# A helical minibinder on ribosomal protein uL5

The starting design is a 65-residue, three-helix minibinder that lies across a sheet and the adjoining loops of large ribosomal subunit protein uL5, from the Parcubacteria group.

Target sequence: MVNKKIPLSGNNYQKNTVQILQKELGIKNVSALPKVEKIVINIGLGRTLSDEKFLEVALRDMALITGQKLKTTLAKKSIANFKIREGMIIGAVATLRGKKMYDFISRLVNVALPRTRDFRGISLKSLDKRGNLTIGVKEHIVFPEIKSDEIKNIFGFGITITVKAKNKEEAAVLYKALAFPMQI

Starting design: EDFEEMYEEVEDYAHNEGYFPDEMTELTELMAELADADDENEEEAEELLEEILEKVQELYEKMQQ

This is the structural model for those sequences.
């Protein structure tokens, strides 16, 4: 029996990023490098779709884009101050980690963001104090998993990238190494 | 005000111009926690939703200043 290990990087993108970071930061120890911990994808908060057919398509399309099923949340009680009724769908969320996360980042950077003409790149101003980033995609069809010639049920969603970094500056090096567009 | 409208305006403002980066990250973490709380812990889910709604309203008001 031949016991072949799959290379540690199930994702060449991740390996290339590590090499760039080691060079740019002068850090040999891989565990000391900044890294992406998770990505949270959200729809429906403020864009909750009351049309059941539209919601079904949106959840299907997002599962194609993320590679996993989104979890919906329902209001358990009415909240009159915010015009929320019991049973109302208030949002849908997925948390991406590991290989699915890096595959998503690759498609985001190489396909979706270039198709999103009004994304001007990441600046230090856009990062939180720990280097995390929240960006919006106005039209989900910019992703390659969705046929761009089907102009139905177009919606936006939010992407939040959580990183482990010392500060914003280190995180910016990480985003640049991942090939995100930079304004800096 | 209608929560959906407030959230959409806050999200567009934050995403288009890079405002409220710390607050948007916190909001996202609360949404992820709400999704994880599920039916087994209704009390936690209700508290998380109320916190989310209050934060969105706070950001909306800051945006208007």
């Amino acid at each position: 029996m031949v016991n072949k290990k799959i290379p540690l990087s199930g994702n060449n993108y991740q390996k290339n990023t590590v090499q760039i970071l080691q060079k740019e930061l002068g850090i040999k120890n891989v565990s000391a490098l900044p890294k992406v911990e998770k990505i949270v994808i959200n729809i429906g908060l403020g864009r909750t779709l009351s049309d059941e057919k539209f919601l079904e398509v949106a959840l299907r399309d997002m599962a194609l884009i993320t590679g996993q099923k989104l979890k919906t949340t329902l209001a358990k009680k009415s909240i009159a101050n915010f015009k929320i009724r019991e049973g109302m769908i208030i949002g849908a969320v997925a948390t991406l980690r590991g290989k699915k996360m890096y595959d998503f980042i690759s498609r985001l950077v190489n396909v979706a963001l270039p198709r999103t003409r009004d994304f001007r790149g990441i600046s230090l101003k856009s990062l939180d104090k720990r280097g995390n980033l929240t960006i919006g995609v106005k039209e989900h069809i910019v992703f390659p998993e969705i046929k761009s010639d089907e102009i139905k049920n177009i919606f936006g969603f939010g992407i939040t990238i959580t990183v482990k970094a010392k500060n914003k500056e280190e995180a910016a090096v990480l985003y640049k190494a991942l090939a995100f567009p930079m304004q800096i | 005000e209608d929560f959906e409208e407030m959230y959409e305006e806050v999200e567009d403002y934050a995403h288009n111009e890079g405002y409220f980066p710390d607050e948007m990250t916190e909001l996202t973490e609360l949404m992820a926690e709400l999704a994880d709380a599920d039916d087994e812990n209704e009390e936690e889910a209700e508290e998380l939703l109320e916190e989310i709604l209050e934060k969105v309203q706070e950001l909306y008001e800051k945006m208007q200043q």

All structures and effects on binding described here are computed, not measured.

Binder helix 1 sets Phe3 against target Leu45, Phe82 and Ile84, and His15 against the target strand from Thr134 to Gly136. Helix 2 crosses the sheet over target Val40 and Thr160 and ends near target Lys71. Helix 3 lays Leu49 and Leu53 on a hydrophobic patch around target Ile79. Each candidate is made from, and compared with, the running best, initially this design.

## The sheet and its flanking loops

What is modeled first is p.His15Tyr in helix 1 with p.Thr28Ala and p.Asp38Gln in helix 2, and the set appears to enhance binding. Tyr15 loses histidine's hydrogen bond to the target Gly136 backbone but extends its packing to target Gly158. Ala28 still rests on target Val40 and Thr160, without threonine's hydrogen bond, and Gln38 bonds to the backbone of target Thr72 and Leu74. No mutation can be credited alone, and all three enter the running best.

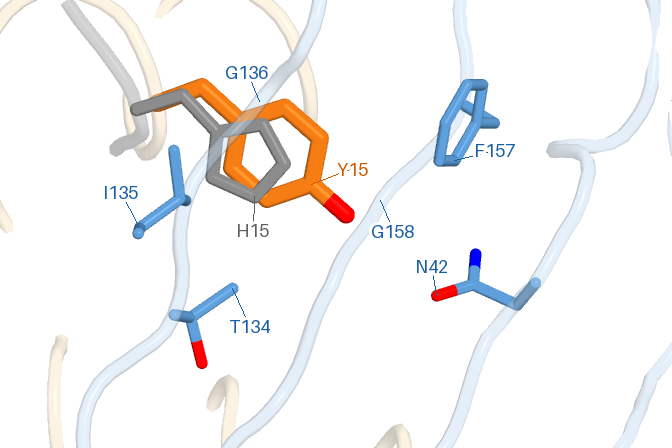
The p.His15Tyr site, with the old side chain gray, the new one orange, and target residues including Thr134, Gly136 and Gly158 blue. The close-ups each come from a single predicted structure, whose polar contacts are dashed; a bond that most other predictions lack is treated as absent in the text.

For p.Glu1Arg at the N-terminus with p.Tyr7Phe and p.Glu11Gln in helix 1, predicted binding is about unchanged, so the running best stays. Binder positions 1 and 11 are marginal before and after. Phe7 keeps target Gly44 but loses target Leu45 and the hydrogen bond to target Asn42, suggesting that the tyrosine hydroxyl is dispensable here.

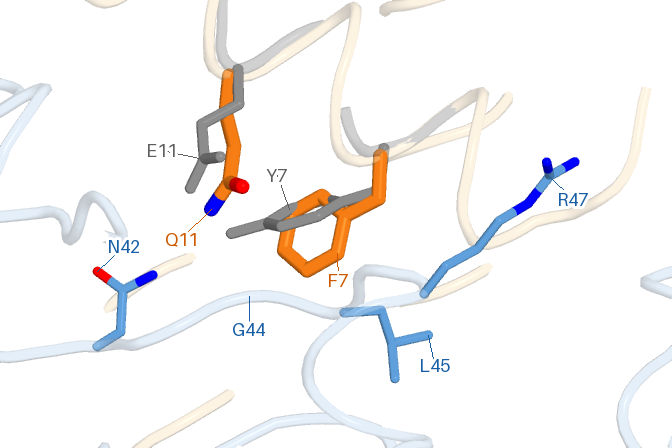
Mutations p.Tyr7Phe and p.Glu11Gln beside target Asn42, Gly44 and Leu45.

With p.Met24Gln and p.Ala32Gly in helix 2 and p.Leu53Tyr in helix 3, the binder is expected to bind less readily, and the candidate is dropped. Gln24 still meets target Thr134, but Gly32 gives up target Val40, and Tyr53 loses target Ile79. Poorer hydrophobic fit is a plausible cause, and glycine may also loosen the helix.

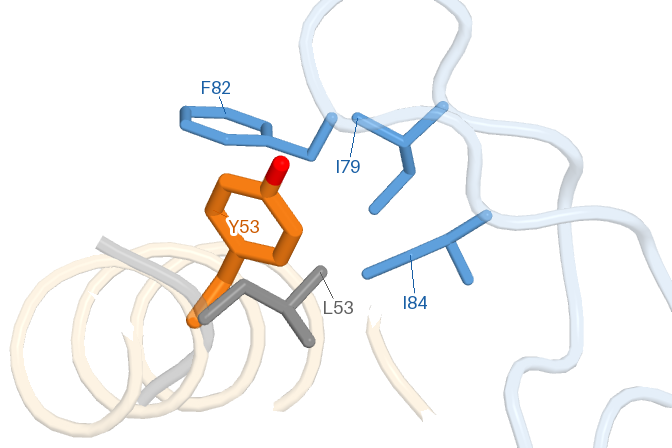
Mutation p.Leu53Tyr with target Ile79, Phe82 and Ile84.

Modeled next are p.Asp12Tyr in helix 1, p.Gly18His in the following loop and p.Glu46Leu in helix 3, which appear to impair binding and are not kept. Binder position 12 stays off the target, while His18 gains a hydrogen bond to target Ser126. However, Leu46 cannot preserve the salt bridge to target Lys77, and binder Glu17 and Tyr19 release target Lys125. These losses may outweigh the gain.

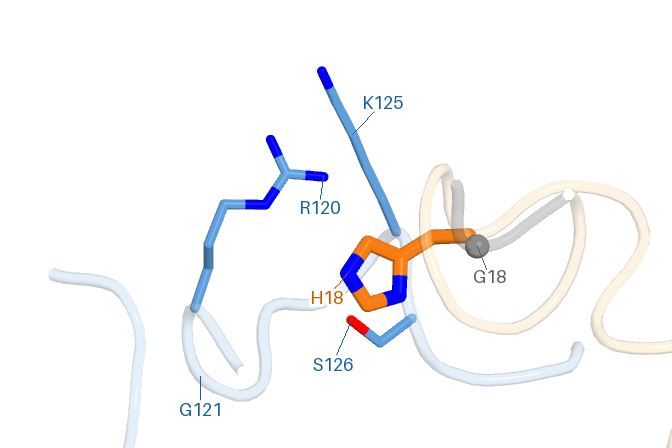
Mutation p.Gly18His near target Lys125 and Ser126.

For p.Tyr15Trp, p.Asp39Phe and p.Leu49Ala, one in each helix, the prediction is a large decrease in binding, and none is retained. Trp15 keeps tyrosine's partners and adds target Phe157. Phe39 forfeits a salt bridge to target Lys71, and Ala49 no longer reaches target Ala75, Ile79 and Ile90. The contacts point toward these latter two mutations, although tryptophan is not thereby cleared.

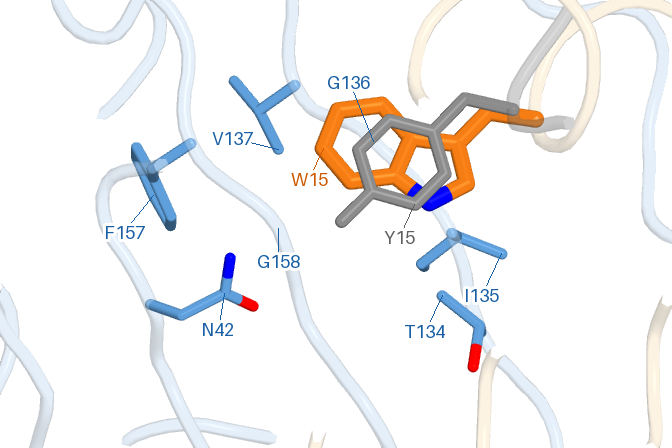
Mutation p.Tyr15Trp against target Thr134, Gly136, Phe157 and Gly158.

Carrying p.Glu1Arg, p.Glu11Gln and p.Glu46Phe, the binder is expected to bind much as before, and the running best stands. Arg1 and Gln11 again offer little contact. Phe46 loses the salt bridge to target Lys77 but lies against both that lysine and target Ile79, so nonpolar contact may compensate for the charge pair.

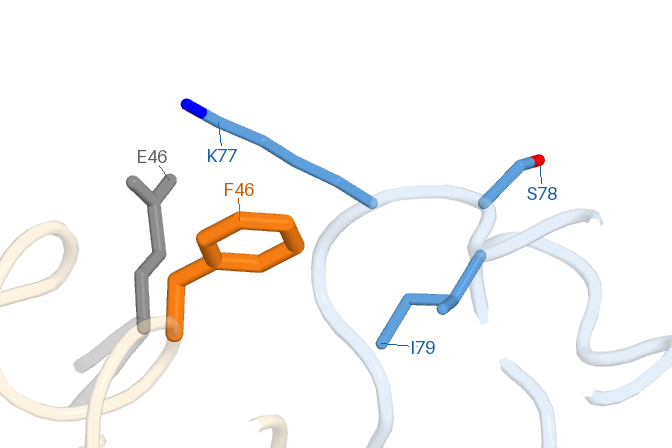
Mutation p.Glu46Phe alongside target Lys77, Ser78 and Ile79.

The model of p.Glu4Ala in helix 1 with p.Leu34Asn and p.Ala35Val in helix 2 appears to leave binding largely unaffected, and the set is not adopted. Ala4 loses target Met88, and Asn34 only grazes target Thr73, where leucine sat. Val35 spreads from target Lys71 onto Thr73 and Val93, perhaps making up the difference.

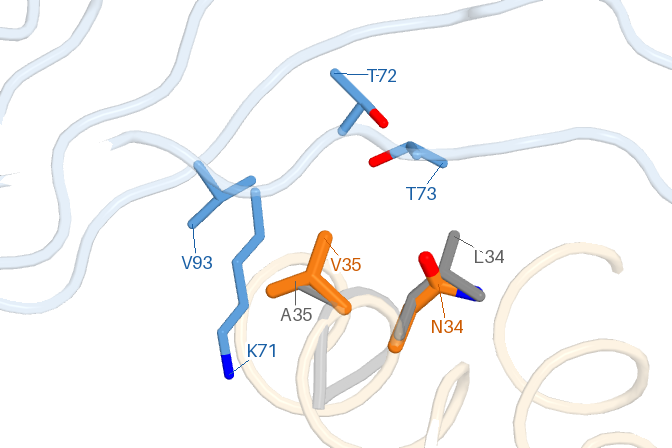
Mutations p.Ala35Val and p.Leu34Asn with target Lys71, Thr73 and Val93.

For p.Glu1Asp, p.Met24Ala and, in helix 3, p.Glu42Tyr, computed binding decreases, so the candidate is set aside. Asp1 remains peripheral, Tyr42 settles on target Lys76, and Ala24 still touches target Thr134. These direct contacts do not explain the decline. Binder Tyr15 does lose packing on target Ile135 and Gly136, despite gaining a backbone hydrogen bond, so methionine may help support that region.

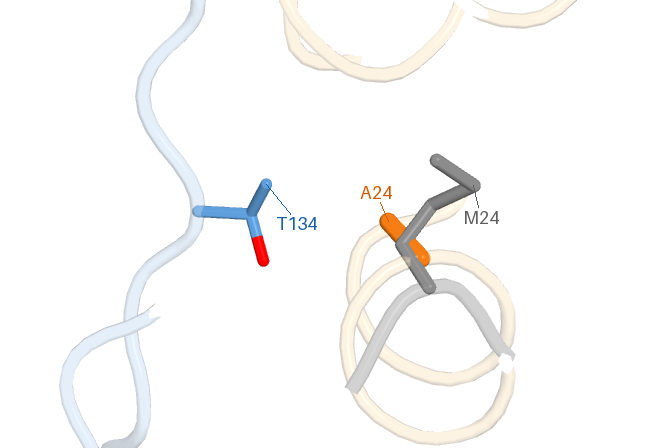
Mutation p.Met24Ala next to target Thr134.

With p.Asp2Glu near the N-terminus, p.Ala35Gly and p.Leu53Lys, the binder is predicted to bind far less readily, and the set is discarded. Glu2 gains target Lys83, but Gly35 retains only a trace of alanine's contact with target Lys71. Lys53 keeps target Phe82 while losing target Ile79 and Ile84. A charge is probably costly on this hydrophobic patch, where tyrosine also covered less than leucine.

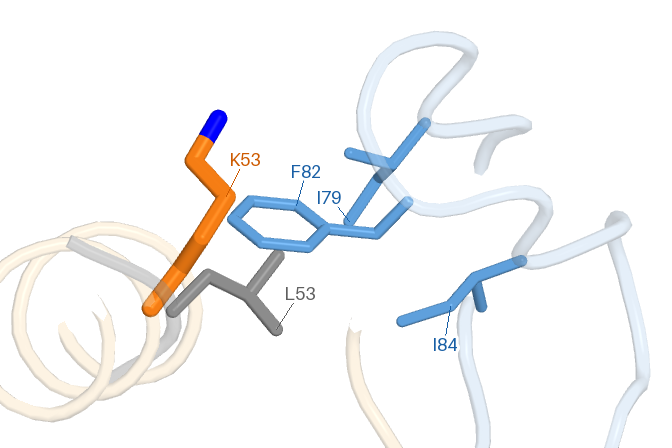
Mutation p.Leu53Lys facing target Ile79, Phe82 and Ile84.

## The lysines beside helix 2

What is modeled here is p.Glu11Gly with the helix 2 mutations p.Glu29Asp and p.Gln38Asp, and the combination appears to enhance binding. Gly11 has no lasting target contact. Asp29 forms a salt bridge with target Lys38, which glutamate only brushed, and Asp38 exchanges glutamine's hydrogen bonds for salt bridges to target Lys71 and Lys76. Binder Tyr15 also gains hydrogen bonds to target Asn42 and, backbone to backbone, target Gly136.

All three mutations enter the running best. Charge pairing plausibly helps, but binder position 38 has now changed in both directions in improved candidates, so its own contribution is unresolved.

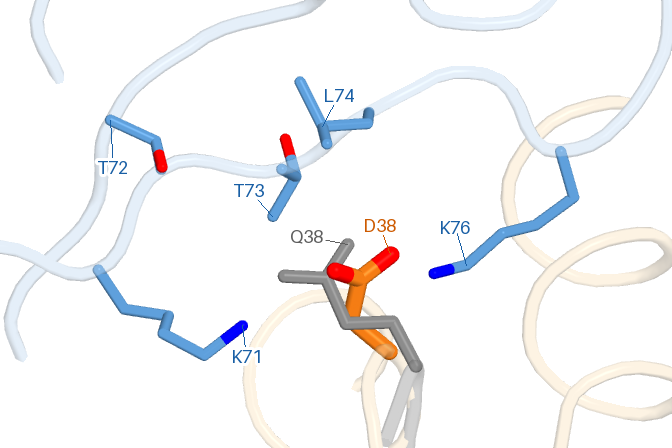
Mutation p.Gln38Asp among target Lys71, Thr73 and Lys76.

For p.Glu8Tyr in helix 1, p.Asp38Leu and p.Leu49Met, the prediction is weaker binding, and the running best holds. Tyr8 loses glutamate's faint contact with target Gly46. Leu38 lies against target Lys71 and Lys76 without answering their charge, and Met49 misses target Ile79. Either the lost salt bridges or the looser packing could account for the result.

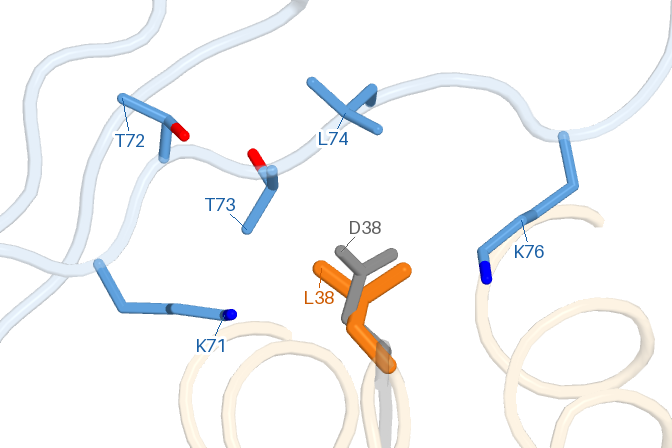
Mutation p.Asp38Leu with target Lys71, Thr73 and Lys76.

## The central strands and the rim

Bearing p.Asn16Gln in helix 1, p.Met24Tyr and p.Ala28Val, the binder is expected to bind far less readily, and the candidate is dropped. Each keeps its target partners: Lys138 for Gln16, Thr134 for Tyr24, and Val40 and Thr160 for Val28. Nearby, binder Thr25 loses its hydrogen bond to target Asp128, and binder Met31 leaves target Asn42. Added bulk may be lifting helix 2 from the sheet.

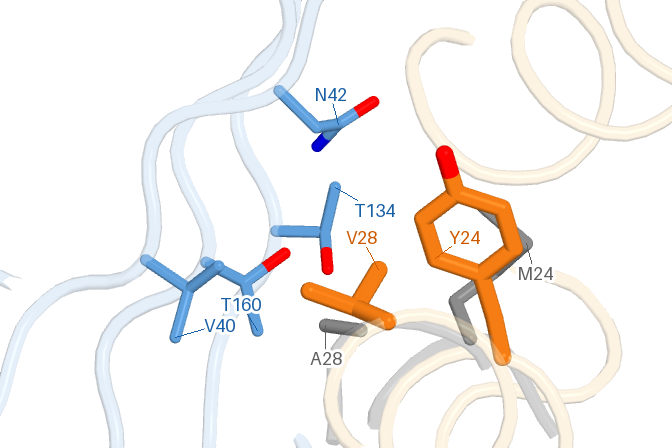
Mutations p.Ala28Val and p.Met24Tyr over target Val40, Thr134 and Thr160.

Modeled together, p.Tyr7Gln, p.Asp22Glu early in helix 2 and p.Ala35Gly appear to impair binding and are not kept. Gln7 retains target Leu45 but loses target Gly44 and Asn42. Glu22 keeps the hydrogen bond to the target Lys129 backbone, and Gly35 trades packing on target Lys71 for a backbone hydrogen bond. Since Phe7 and Val35 were tolerated, the missing ring or the flexible glycine may be responsible.

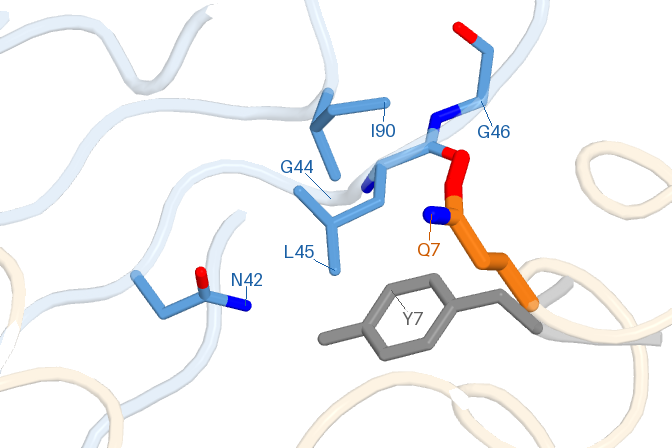
Mutation p.Tyr7Gln beside target Asn42, Gly44 and Leu45.

For p.Tyr15Val, p.Thr25Ala and p.Gln57Asn, one in each helix, computed binding falls sharply, and the set is rejected. Val15 scarcely reaches target Gly136 and loses tyrosine's other packing and hydrogen bonds. Ala25 drops the hydrogen bond to target Asp128, while Asn57 stays on target Phe82. The whole binder shifts, consistent with Tyr15, perhaps aided by Thr25, acting as an anchor.

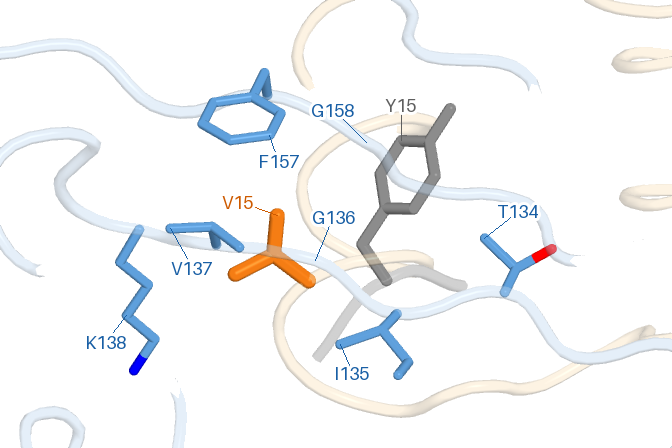
Mutation p.Tyr15Val with target Thr134, Ile135, Gly136 and Gly158.

With p.Tyr19Gly in the loop after helix 1, p.Pro21Glu in helix 2 and p.Asp38Asn, the binder is predicted to bind much less readily, so none is retained. Gly19 loses a glancing contact with target Lys125. Glu21 leaves target Ser126 and puts an acid beside target Asp128. Asn38 bonds to the target Leu74 backbone but lacks aspartate's salt bridges. Poorer charge matching at both ends of helix 2 may contribute.

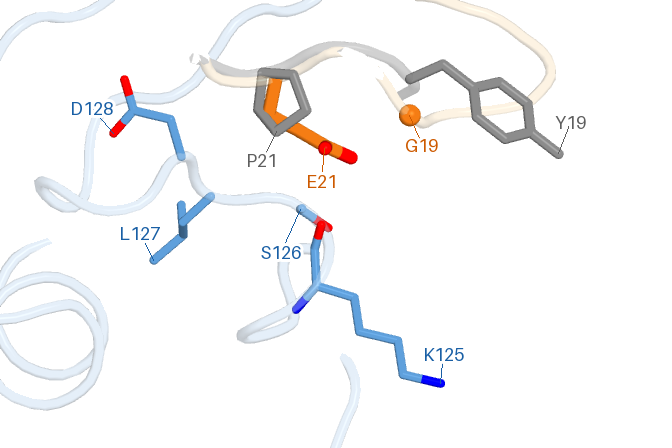
Mutations p.Pro21Glu and p.Tyr19Gly along target Lys125 to Asp128.

The next model combines p.Met24Tyr, p.Ala28Arg and p.Asp39Leu, which appear to impair binding severely and are discarded. The binder cannot be placed reliably, so its new contacts are unknown. Bulky residues replace those seated on target Thr134, Val40 and Thr160, and leucine removes the charge that paired with target Lys71. Crowding at the sheet is a reasonable guess.

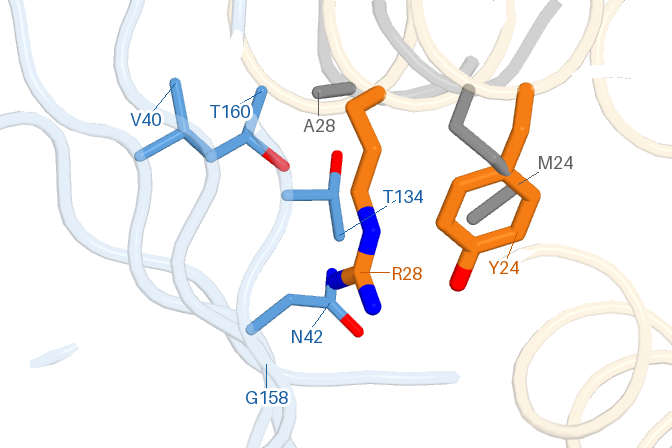
Mutations p.Ala28Arg and p.Met24Tyr with target Val40, Thr134 and Thr160.

For p.Phe3Pro, p.Glu4Gly and p.Asp29Glu, predicted binding decreases, and the running best stays. Of phenylalanine's target partners, Pro3 keeps only Ile84, while Gly4 loses target Met88 and hardly meets target Gly46. Glu29 preserves the salt bridge to target Lys38. The cost therefore probably lies at the start of helix 1, where hydrophobic cover is lost.

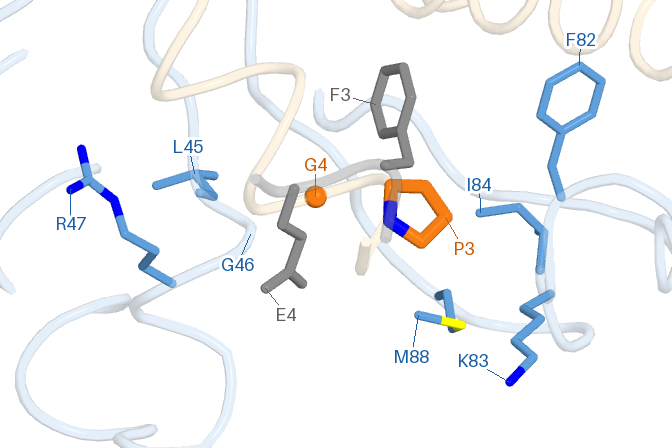
Mutations p.Phe3Pro and p.Glu4Gly near target Leu45, Gly46, Phe82 and Ile84.

Given p.Ala28Gln, p.Leu34Ser and p.Glu42Ser, the binder is expected to bind far less readily, and the candidate is dropped. Gln28 adds hydrogen bonds to target Asn42 and Thr160, but Ser34 and Ser42 largely withdraw from target Thr73 and Lys76, respectively. Binder Glu46 also parts from target Lys77. The new bonds apparently cannot repay the lost contacts or the possible crowding at the sheet.

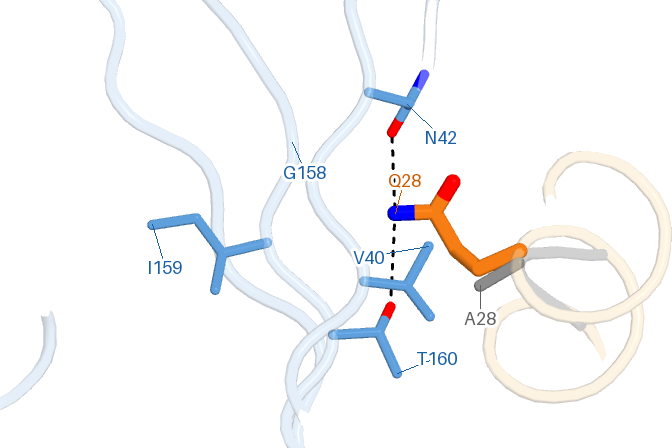
Mutation p.Ala28Gln over target Val40, Asn42 and Thr160.

## The interface as a whole

The best design overall is the tenth candidate, which is predicted to bind better than the start and has a confidently modeled interface. It carries p.Glu11Gly, p.His15Tyr, p.Thr28Ala and p.Glu29Asp, with the original Asp38 restored.

Final design: EDFEEMYEEVGDYAYNEGYFPDEMTELADLMAELADADDENEEEAEELLEEILEKVQELYEKMQQ

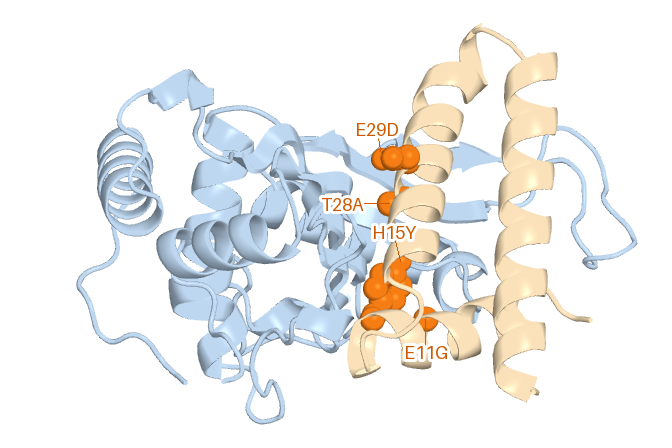
The final complex, with the target pale blue, the binder pale orange and side chains that differ from the start as orange spheres.

Because mutations always come in groups, the preference at each position is an inference. On the sheet, the predictions favor tyrosine at binder position 15, spanning target Thr134 to Gly136 and Gly158, and small alanines at 28 and 32 over target Val40. They also favor keeping binder Met24 and the hydrogen-bonding Thr25.

On the target's hydrophobic loops, they favor aromatic rings at binder positions 3 and 7 and leucines at 49 and 53. Around the edge, they favor acids at binder position 29, facing target Lys38, and at 38 and 39, near target Lys71 and Lys76. Binder positions 1 and 11 seem permissive.

The predictions argue against bulk at binder position 28, even when it adds hydrogen bonds, and against glycine at 32 or 35. They likewise disfavor shrinking the side chains at 3, 15 or 49, placing a charge at 53, or leaving the target's lysines without acidic partners.